Student: One residue catches my eye on this bacterial response regulator: a phenylalanine, aromatic and greasy, sitting on a helix right beside an aspartate. A nanobody is posed against it, and I want to know which side chains suit that patch.
The target, a response regulator from Pseudomonadota: MTTSVGSHLHTHAHLDGTLSVGLPYARFFKTPIRKPVPQSEDALAAAQSRPLRVLLVEDSALIRRHLVALIEDTEGVTVSGEVDTEADAIAALQRDDFDAAVVDLQLREGSGFGVLQHLKANRPDVLAIVLTNSNTSAMRSRSMALGAHHFLDKSSEFDCVGELLEAMRKP
The starting nanobody, which is the first parent sequence: QVQLVESGGGLVQAGGSLRLSCAASGSDLSKSITGWYRQAPGKQRELVAAIFGSGKKLYADSVKGRFTLSRDNAKNTVYLQMNSLKPEDTAVYYCNVVNRGEYWGQGTQVTVSS

The predicted pose of the binder on its target:
Amino acid sequence: MTTSVGSHLHTHAHLDGTLSVGLPYARFFKTPIRKPVPQSEDALAAAQSRPLRVLLVEDSALIRRHLVALIEDTEGVTVSGEVDTEADAIAALQRDDFDAAVVDLQLREGSGFGVLQHLKANRPDVLAIVLTNSNTSAMRSRSMALGAHHFLDKSSEFDCVGELLEAMRKP
Amino acid sequence: QVQLVESGGGLVQAGGSLRLSCAASGSDLSKSITGWYRQAPGKQRELVAAIFGSGKKLYADSVKGRFTLSRDNAKNTVYLQMNSLKPEDTAVYYCNVVNRGEYWGQGTQVTVSS
Repeated sequence: MTTSVGSHLHTHAHLDGTLSVGLPYARFFKTPIRKPVPQSEDALAAAQSRPLRVLLVEDSALIRRHLVALIEDTEGVTVSGEVDTEADAIAALQRDDFDAAVVDLQLREGSGFGVLQHLKANRPDVLAIVLTNSNTSAMRSRSMALGAHHFLDKSSEFDCVGELLEAMRKP
Repeated sequence: QVQLVESGGGLVQAGGSLRLSCAASGSDLSKSITGWYRQAPGKQRELVAAIFGSGKKLYADSVKGRFTLSRDNAKNTVYLQMNSLKPEDTAVYYCNVVNRGEYWGQGTQVTVSS
């Protein structure tokens, strides 16, 4: 069920007045949201409550659906990009901002290793989490050498993705 | 080879309850993601709830508080308890298991009448 994940983030131009329920864009700076915040707390909340933006690099629509559900259950984290090839991942990383990427080593075209190489060379600011069925010591070693920060087995450590992203939220 | 057998669907009045079962053979559900999806006529299949190998559970907003997942490891079976059913819950419900492979059951019909 890939088609229901239509979406990249619908980011507003004004980061601190970002999406609220009800969709009115006029005067975002005055729109109350679920959590009204005094003005001095707005500056602090924006610095600490900005959603982490995650890129999923995974060729299985079903796995992506479960990853989106898992990740977006974590408060303050959103999936803002989904791609299923190395080339599309690199294009997304060049076009958009992300805080983390969840990368499968096996992709529809290309490989997750190519994505890791790109991240290390061009976006070292992005936390690289490998999530793969190819859990051998050789694959782990190669991924870590290419700059992966974490290496997770899809069958036994899938939900650790949420824990890692939550930890990133709480410095 | 993995086989998934759903059961427990049927016709129920609004406000009623049903319990769906997904019994698996050939796959250890305690080391898998088990999801319940549903597809209403003319709609896309949507995720309803999922339980991960660790026991973590996720629910769609539309069913939170009404539906409850559980897993019986001894029977290798995942259950979806559906309470306070609404006509919009009418759909074919599918069990799905993901580990190194991806597997689907044949589906069980749930019909909620007014």
What does the nanobody meet there?

Tutor: The phenylalanine is the target's Phe158, and its neighbor is Asp159. Nearby helices add Leu62, Ile63, His66, Ala69, Leu70 and Asp73, while loops bring Asn133 and Ser155. So the patch is greasy in the middle, with polar and acidic spots around it. Every structure here is a model, and whether an edit helps or hurts binding is likewise a computed judgment, not a measurement. Residues are numbered straight along each chain, not by an antibody scheme.

Student: The first step is Phe52Ile/Lys56Met/Asn96Ser. In the parent sequence, Phe52 in CDR2 packs against the target's Leu70, Phe158 and Asp159. Lys56, also in CDR2, lies on Leu70 and forms a salt bridge with Asp73. Asn96 in CDR3 touches Leu62 and hydrogen-bonds to His66. What happens?

Tutor: The combination is computed to be strongly unfavorable, so the parent sequence stays. The model finds no reliable placement, which leaves no new contacts to read. One likely factor is that isoleucine is smaller than phenylalanine and not aromatic, so it may cover Phe158 less well.

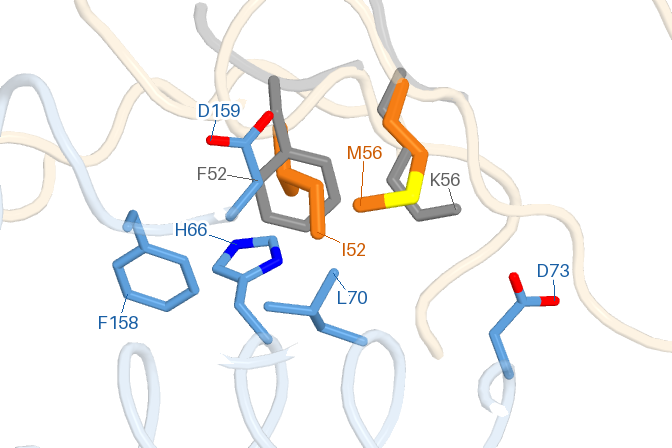
Close-up of Phe52Ile and Lys56Met near the target's His66, Leu70, Asp73, Phe158 and Asp159, with the old side chains gray, the new ones orange and the target's residues blue. Each close-up shows one of several predicted models, with close polar atoms joined by dashes; the text follows the consensus of the predictions, so the two can differ.

Student: Next comes Ser54Tyr/Arg100Tyr. The binder's Ser54, in CDR2, hydrogen-bonds to the target's Asp159. Arg100, in CDR3, hydrogen-bonds to the backbone of Asn133 and pairs its charge with Asp153. Can two tyrosines take over?

Tutor: Not according to the model: the pair underperforms the parent sequence in silico by a wide margin and is dropped. Again the binder has no dependable position on the target. Tyrosine is far bulkier than serine, so crowding at position 54 may contribute.

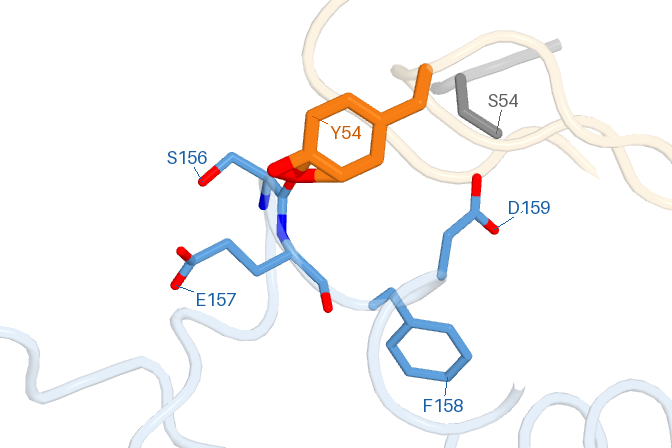
Close-up of Ser54Tyr beside the target's Ser156, Glu157, Phe158 and Asp159.

Student: Now CDR1, with Lys31Tyr/Ile33Asn. Lys31 only grazes the target's Ser155, whereas Ile33 packs on His66 and Phe158.

Tutor: This step, too, is computed to be unfavorable, and the drop is large; the parent sequence is kept. Here there is a pose to inspect, though it has shifted. Tyr31 still just grazes Ser155, and Asn33 keeps Phe158 but loses His66. Val98 now reaches His66, and the backbone of Ser54 hydrogen-bonds to Asp159. Against that, Tyr37 leaves Arg65, Leu58 leaves Leu70, and Arg100 loses its bond to Asn133. Asparagine is polar, which probably suits this greasy contact poorly.

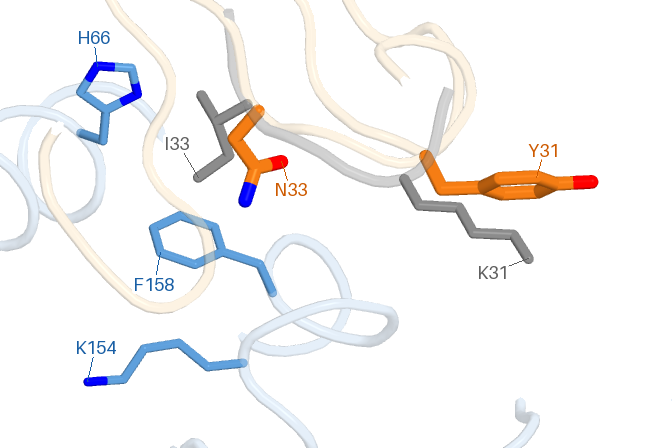
Close-up of Lys31Tyr and Ile33Asn near the target's His66, Lys154 and Phe158.

Student: Then Ser54Arg/Glu102Asn. Ser54 has its hydrogen bond to the target's Asp159, and Glu102 in CDR3 hydrogen-bonds to Ser60 while resting on Leu62. Wouldn't an arginine enjoy all that acid?

Tutor: It does find acid, yet the double edit underperforms in silico, again by a lot, and is not carried forward. Arg54 packs on Asp159 and Cys160, forms a salt bridge with Glu163, and bonds to Asp159 through its backbone. Meanwhile Asn102 has only a faint contact with Leu62. Elsewhere, Asn96 loses both Leu62 and His66, and Val98 loses Ile63. The new charge pair seems not to repay those losses in CDR3.

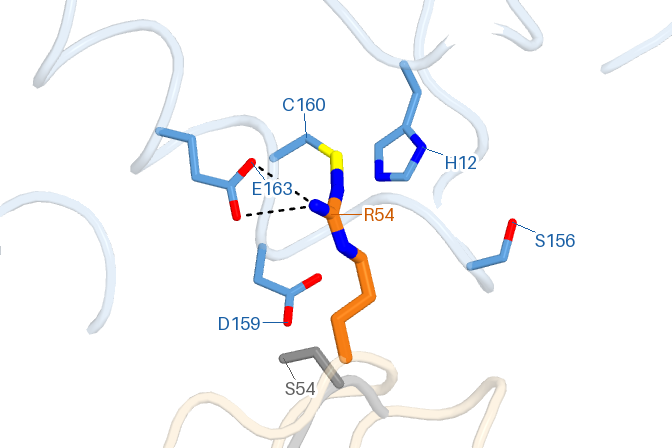
Close-up of Ser54Arg near the target's His12, Ser156, Asp159, Cys160 and Glu163.

Student: The following step is Ala50Pro/Asn96Leu/Asn99Leu. Ala50 in CDR2 lightly touches the target's His66. Asn96 packs on Leu62 and hydrogen-bonds to His66, and Asn99 in CDR3 brushes Asn133. Does swapping two polar residues for leucine pay?

Tutor: The triple edit outperforms the parent sequence in silico, by a clear margin, and becomes the new parent sequence. Leu96 keeps its packing on Leu62 but gives up the bond to His66. Pro50 still touches His66 lightly, and Leu99 skims Asn133 and Ser155. The pose moves a little, and Tyr37 loses Arg65. Leucine is apolar like Leu62, which may help, but the three edits arrive together and none can claim the gain.

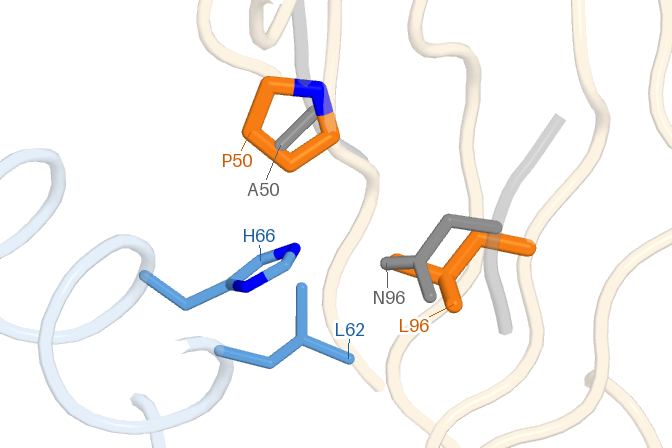
Close-up of Ala50Pro and Asn96Leu near the target's Leu62 and His66.

Student: From that new parent sequence, Lys56Asp/Leu58Thr/Val98Ile. Lys56 lies on the target's Leu70 and is salt-bridged to Asp73. Leu58 in CDR2 packs on Ala69 and Asp73, and Val98 in CDR3 on Leu62 and Ile63.

Tutor: The prediction is far worse than for the parent sequence, which therefore remains. No trustworthy pose comes out. Position 56 offers a plausible reason: aspartate puts a negative charge where the lysine had paired with the negative Asp73, so repulsion is likely.

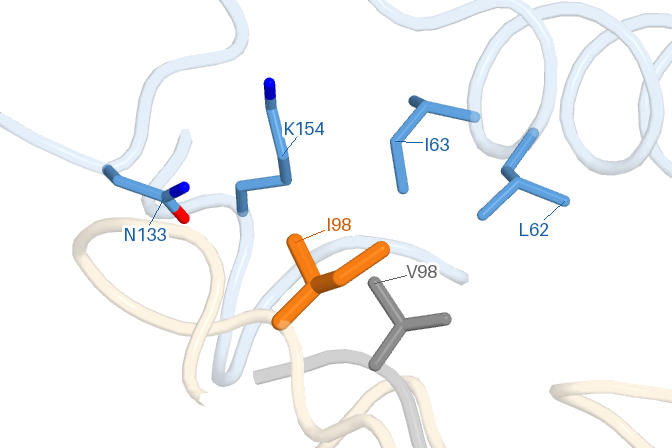
Close-up of Val98Ile near the target's Leu62, Ile63, Asn133 and Lys154.

Student: The same two regions return in Lys56Ala/Val98Tyr. The lysine's salt bridge to the target's Asp73 is at stake, as is the valine's packing on Leu62 and Ile63.

Tutor: This pair is computed to be favorable, a clear improvement, and it becomes the parent sequence. Ala56 merely brushes Asp159, so the salt bridge is gone. Tyr98 packs on Ile63 and Lys154 and hydrogen-bonds to Asn133. As the pose shifts, Tyr37 gains a bond to His66 and the backbone of Arg100 one to Ser155, while Ile33 loses His66 and Glu102 its bond to Ser60. Tyrosine can both pack and hydrogen-bond, which may suit this mixed spot, though the two edits are not separated.

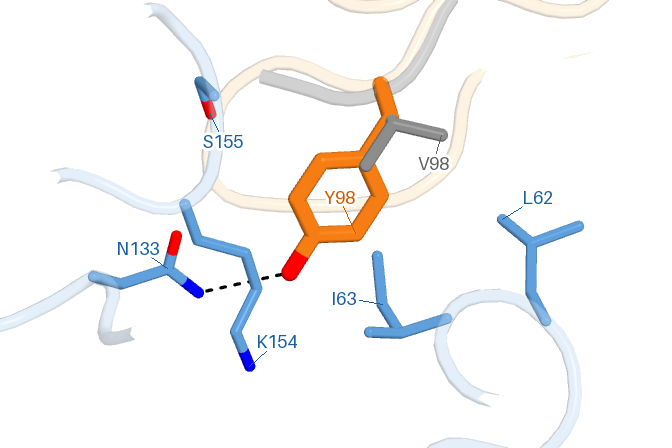
Close-up of Val98Tyr near the target's Leu62, Ile63, Asn133, Lys154 and Ser155.

Student: Next, Ser54Asp/Leu58Arg. Ser54 still hydrogen-bonds to the target's Asp159, and Leu58 now packs on Ala69, Leu70 and Asp73.

Tutor: Together they underperform in silico, and badly, so the parent sequence stands. The model cannot settle the complex. Aspartate at 54 would bring a second negative charge to Asp159, a likely source of repulsion.

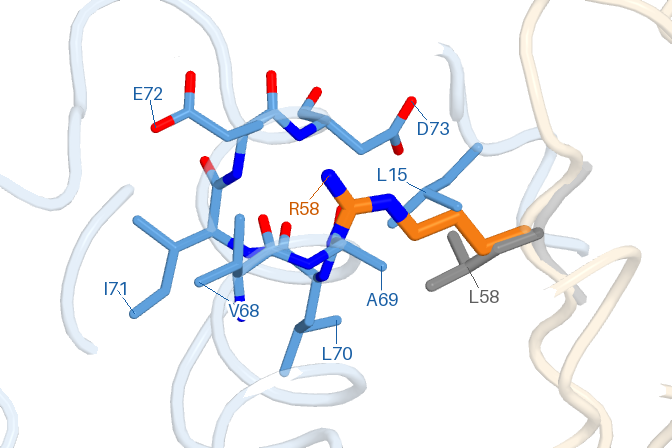
Close-up of Leu58Arg near the target's Leu15, Val68, Ala69, Leu70, Ile71, Glu72 and Asp73.

Student: What about Ile33Met/Tyr59Phe/Tyr98Leu? Ile33 packs on the target's Phe158, and Tyr59 in CDR2 has no steady contact. Tyr98 holds Ile63, Lys154 and Asn133.

Tutor: The model rates this far below the parent sequence, and none of it is kept. The binder's placement is lost. Leucine can pack but has no side-chain group to hydrogen-bond with Asn133, which may be part of the story.

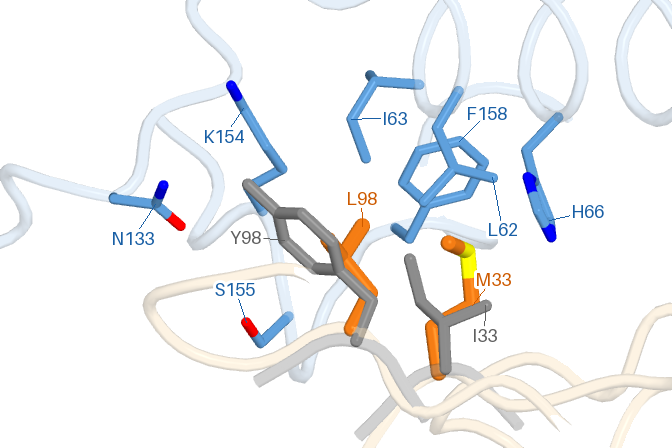
Close-up of Ile33Met and Tyr98Leu near the target's Leu62, Ile63, His66, Asn133, Lys154, Ser155 and Phe158.

Student: Then Ala56Trp/Tyr98His/Arg100Gln. Ala56 barely meets the target's Asp159, and Tyr98 has the contacts you just discussed. Arg100 packs on Asn133, bonds to that residue's backbone, and bonds to Ser155 through its own backbone. Histidine and glutamine can at least hydrogen-bond.

Tutor: Even so, the step is computed to be highly unfavorable, and the parent sequence carries on. With no credible pose, the contacts cannot say which edit hurts. Histidine and glutamine are both smaller than the residues they replace, so lost reach is one possibility.

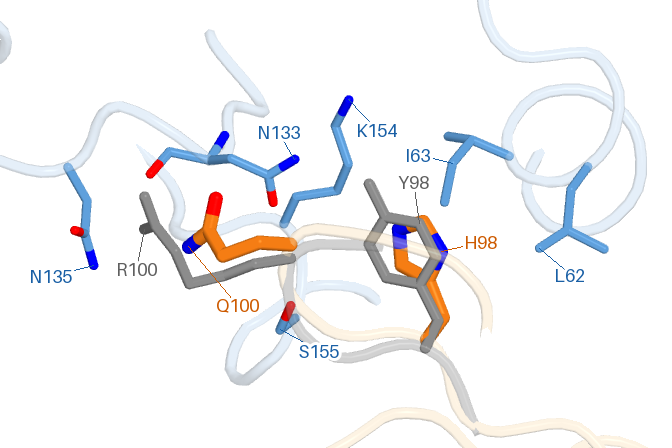
Close-up of Tyr98His and Arg100Gln near the target's Leu62, Ile63, Asn133, Asn135, Lys154 and Ser155.

Student: A gentler-looking set follows: Ile33Leu/Leu58Phe/Tyr98Phe. Ile33 sits on the target's Phe158, Leu58 on Ala69, Leu70 and Asp73, and Tyr98 on Ile63 and Lys154 with its bond to Asn133.

Tutor: Gentle or not, it falls far short of the parent sequence in silico and is discarded. The pose is not reliable here either. Phenylalanine keeps the aromatic ring but lacks tyrosine's hydroxyl, so it cannot replace the side-chain bond to Asn133; that may matter.

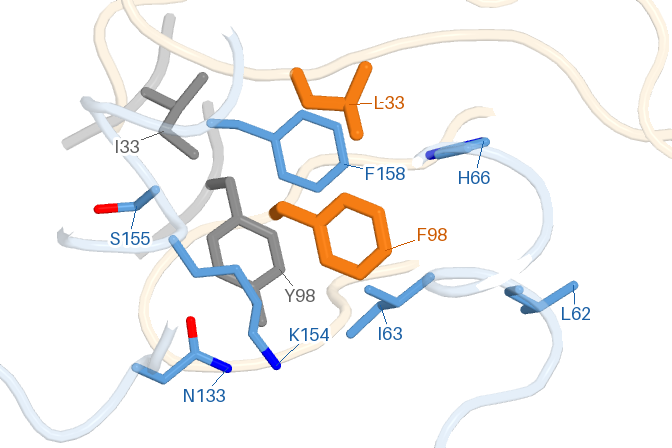
Close-up of Ile33Leu and Tyr98Phe near the target's Leu62, Ile63, His66, Asn133, Lys154, Ser155 and Phe158.

Student: Tyr98Phe comes back in Gly53Arg/Leu96Tyr/Tyr98Phe. Gly53 in CDR2 has no steady contact, Leu96 packs on the target's Leu62, and Tyr98 is as before.

Tutor: Once more the outcome is much worse than the parent sequence, which is retained. This time a shifted pose can be read. Arg53 packs on Ser156, Tyr96 packs on and hydrogen-bonds to His66, and Phe98 lies on Leu62, Ile63 and His66. But Tyr37 loses its bond to His66, Leu58 loses Leu70, and Arg100 loses the backbone of Asn133. Extra contact with His66 apparently does not make up for the bonds that go.

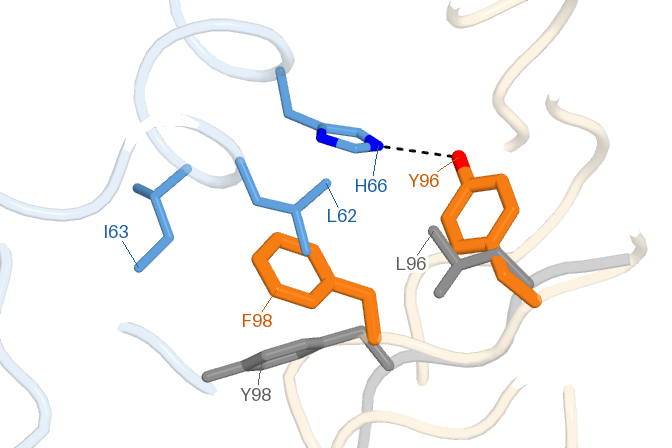
Close-up of Leu96Tyr and Tyr98Phe near the target's Leu62, Ile63 and His66.

Student: Lys31His/Ser54Leu/Tyr59Arg is next. Lys31 grazes the target's Ser155 and Ser156, Ser54 bonds to Asp159, and Tyr59 touches nothing steadily.

Tutor: The three edits are computed to be unfavorable by a large margin, so nothing changes in the parent sequence. No firm placement emerges. Leucine's side chain cannot hydrogen-bond to Asp159, a probable loss at position 54.

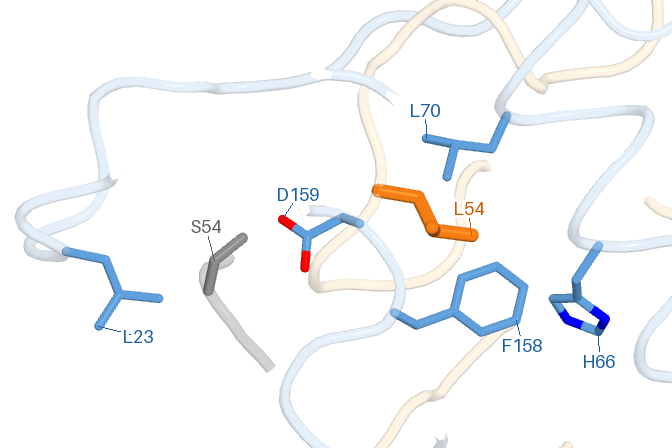
Close-up of Ser54Leu near the target's Leu23, His66, Leu70, Phe158 and Asp159.

Student: And Lys57Ile/Tyr98Ile? Lys57 in CDR2 has no steady contact, while Tyr98 keeps the target's Ile63, Lys154 and Asn133.

Tutor: It underperforms in silico by a wide gap; the parent sequence is unchanged. The modelled complex is again uncertain. Isoleucine has neither the ring nor the hydroxyl of tyrosine, which could weaken this corner.

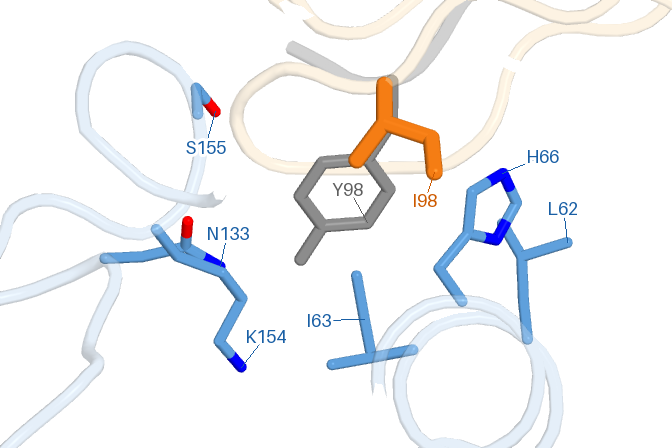
Close-up of Tyr98Ile near the target's Leu62, Ile63, His66, Asn133, Lys154 and Ser155.

Student: Consider Ile33Glu/Phe52Met/Leu99Tyr. Ile33 packs on the target's Phe158, Phe52 on Leu70, Phe158 and Asp159, and Leu99 skims Ser155.

Tutor: The prediction drops steeply, and the parent sequence is kept. The model gives no dependable contacts. A charged glutamate is a likely mismatch for the greasy face of Phe158.

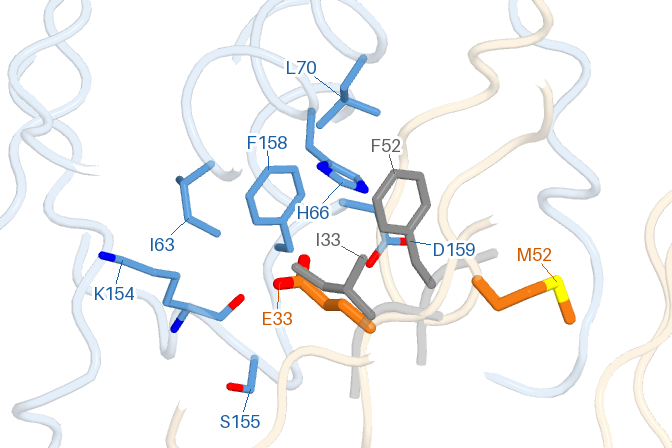
Close-up of Ile33Glu and Phe52Met near the target's Ile63, His66, Leu70, Lys154, Ser155, Phe158 and Asp159.

Student: Now Pro50Glu/Lys57Glu. Pro50 packs on the target's His66, and Lys57 has no steady contact.

Tutor: This is computed to be far less favorable than the parent sequence, so it is not adopted. The pose is unresolved, and the contacts alone do not explain so large a fall. Trading an apolar proline for a charged residue may play a part.

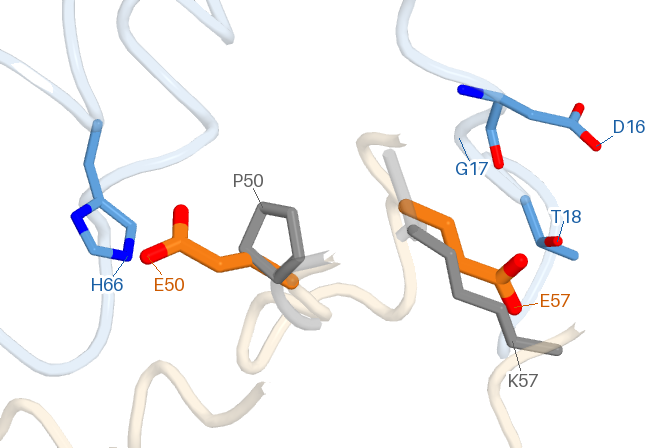
Close-up of Pro50Glu and Lys57Glu near the target's Asp16, Gly17, Thr18 and His66.

Student: Which sequence stands at the end?

Tutor: The one from Lys56Ala/Val98Tyr, which also carries Ala50Pro, Asn96Leu and Asn99Leu. It is predicted to be far better than the starting nanobody.
The best design: QVQLVESGGGLVQAGGSLRLSCAASGSDLSKSITGWYRQAPGKQRELVAPIFGSGAKLYADSVKGRFTLSRDNAKNTVYLQMNSLKPEDTAVYYCLVYLRGEYWGQGTQVTVSS

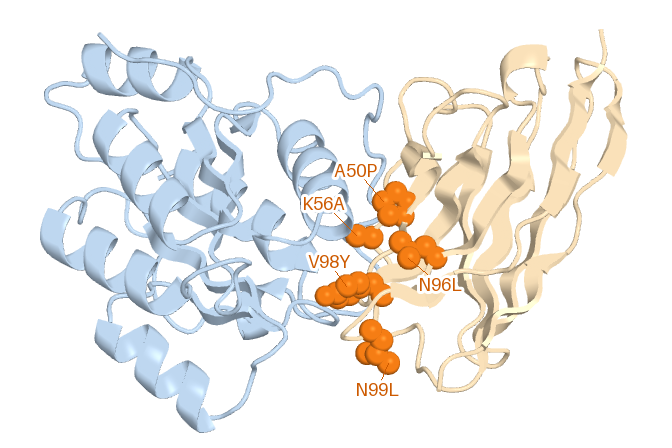
The whole final complex, with the target pale blue, the binder pale orange, and the side chains that differ from the start shown as orange spheres.

Student: So what does this target want from a binder?

Tutor: The predictions favor a greasy core with a few well-placed polar contacts. Facing the target's Phe158, they favor isoleucine at 33 and phenylalanine at 52. Leucine at 58 covers Ala69 and Leu70, and leucine at 96 covers Leu62. Proline at 50 rests on His66, where Tyr37 adds packing and a hydrogen bond. Position 98 favors tyrosine, which packs on Ile63 and Lys154 and bonds to Asn133; leucine, isoleucine, phenylalanine and histidine all appear in losing steps. Small, polar Ser54 suits Asp159, and Arg100 suits the Asn133 loop. At 56, a small alanine is tolerated even without the salt bridge to Asp73.

What to avoid, as far as the models show, is acid near Asp73 or Asp159, charge against Phe158, and bulk at position 54. Hold all of this loosely: every step combines edits, so no single residue's effect is isolated.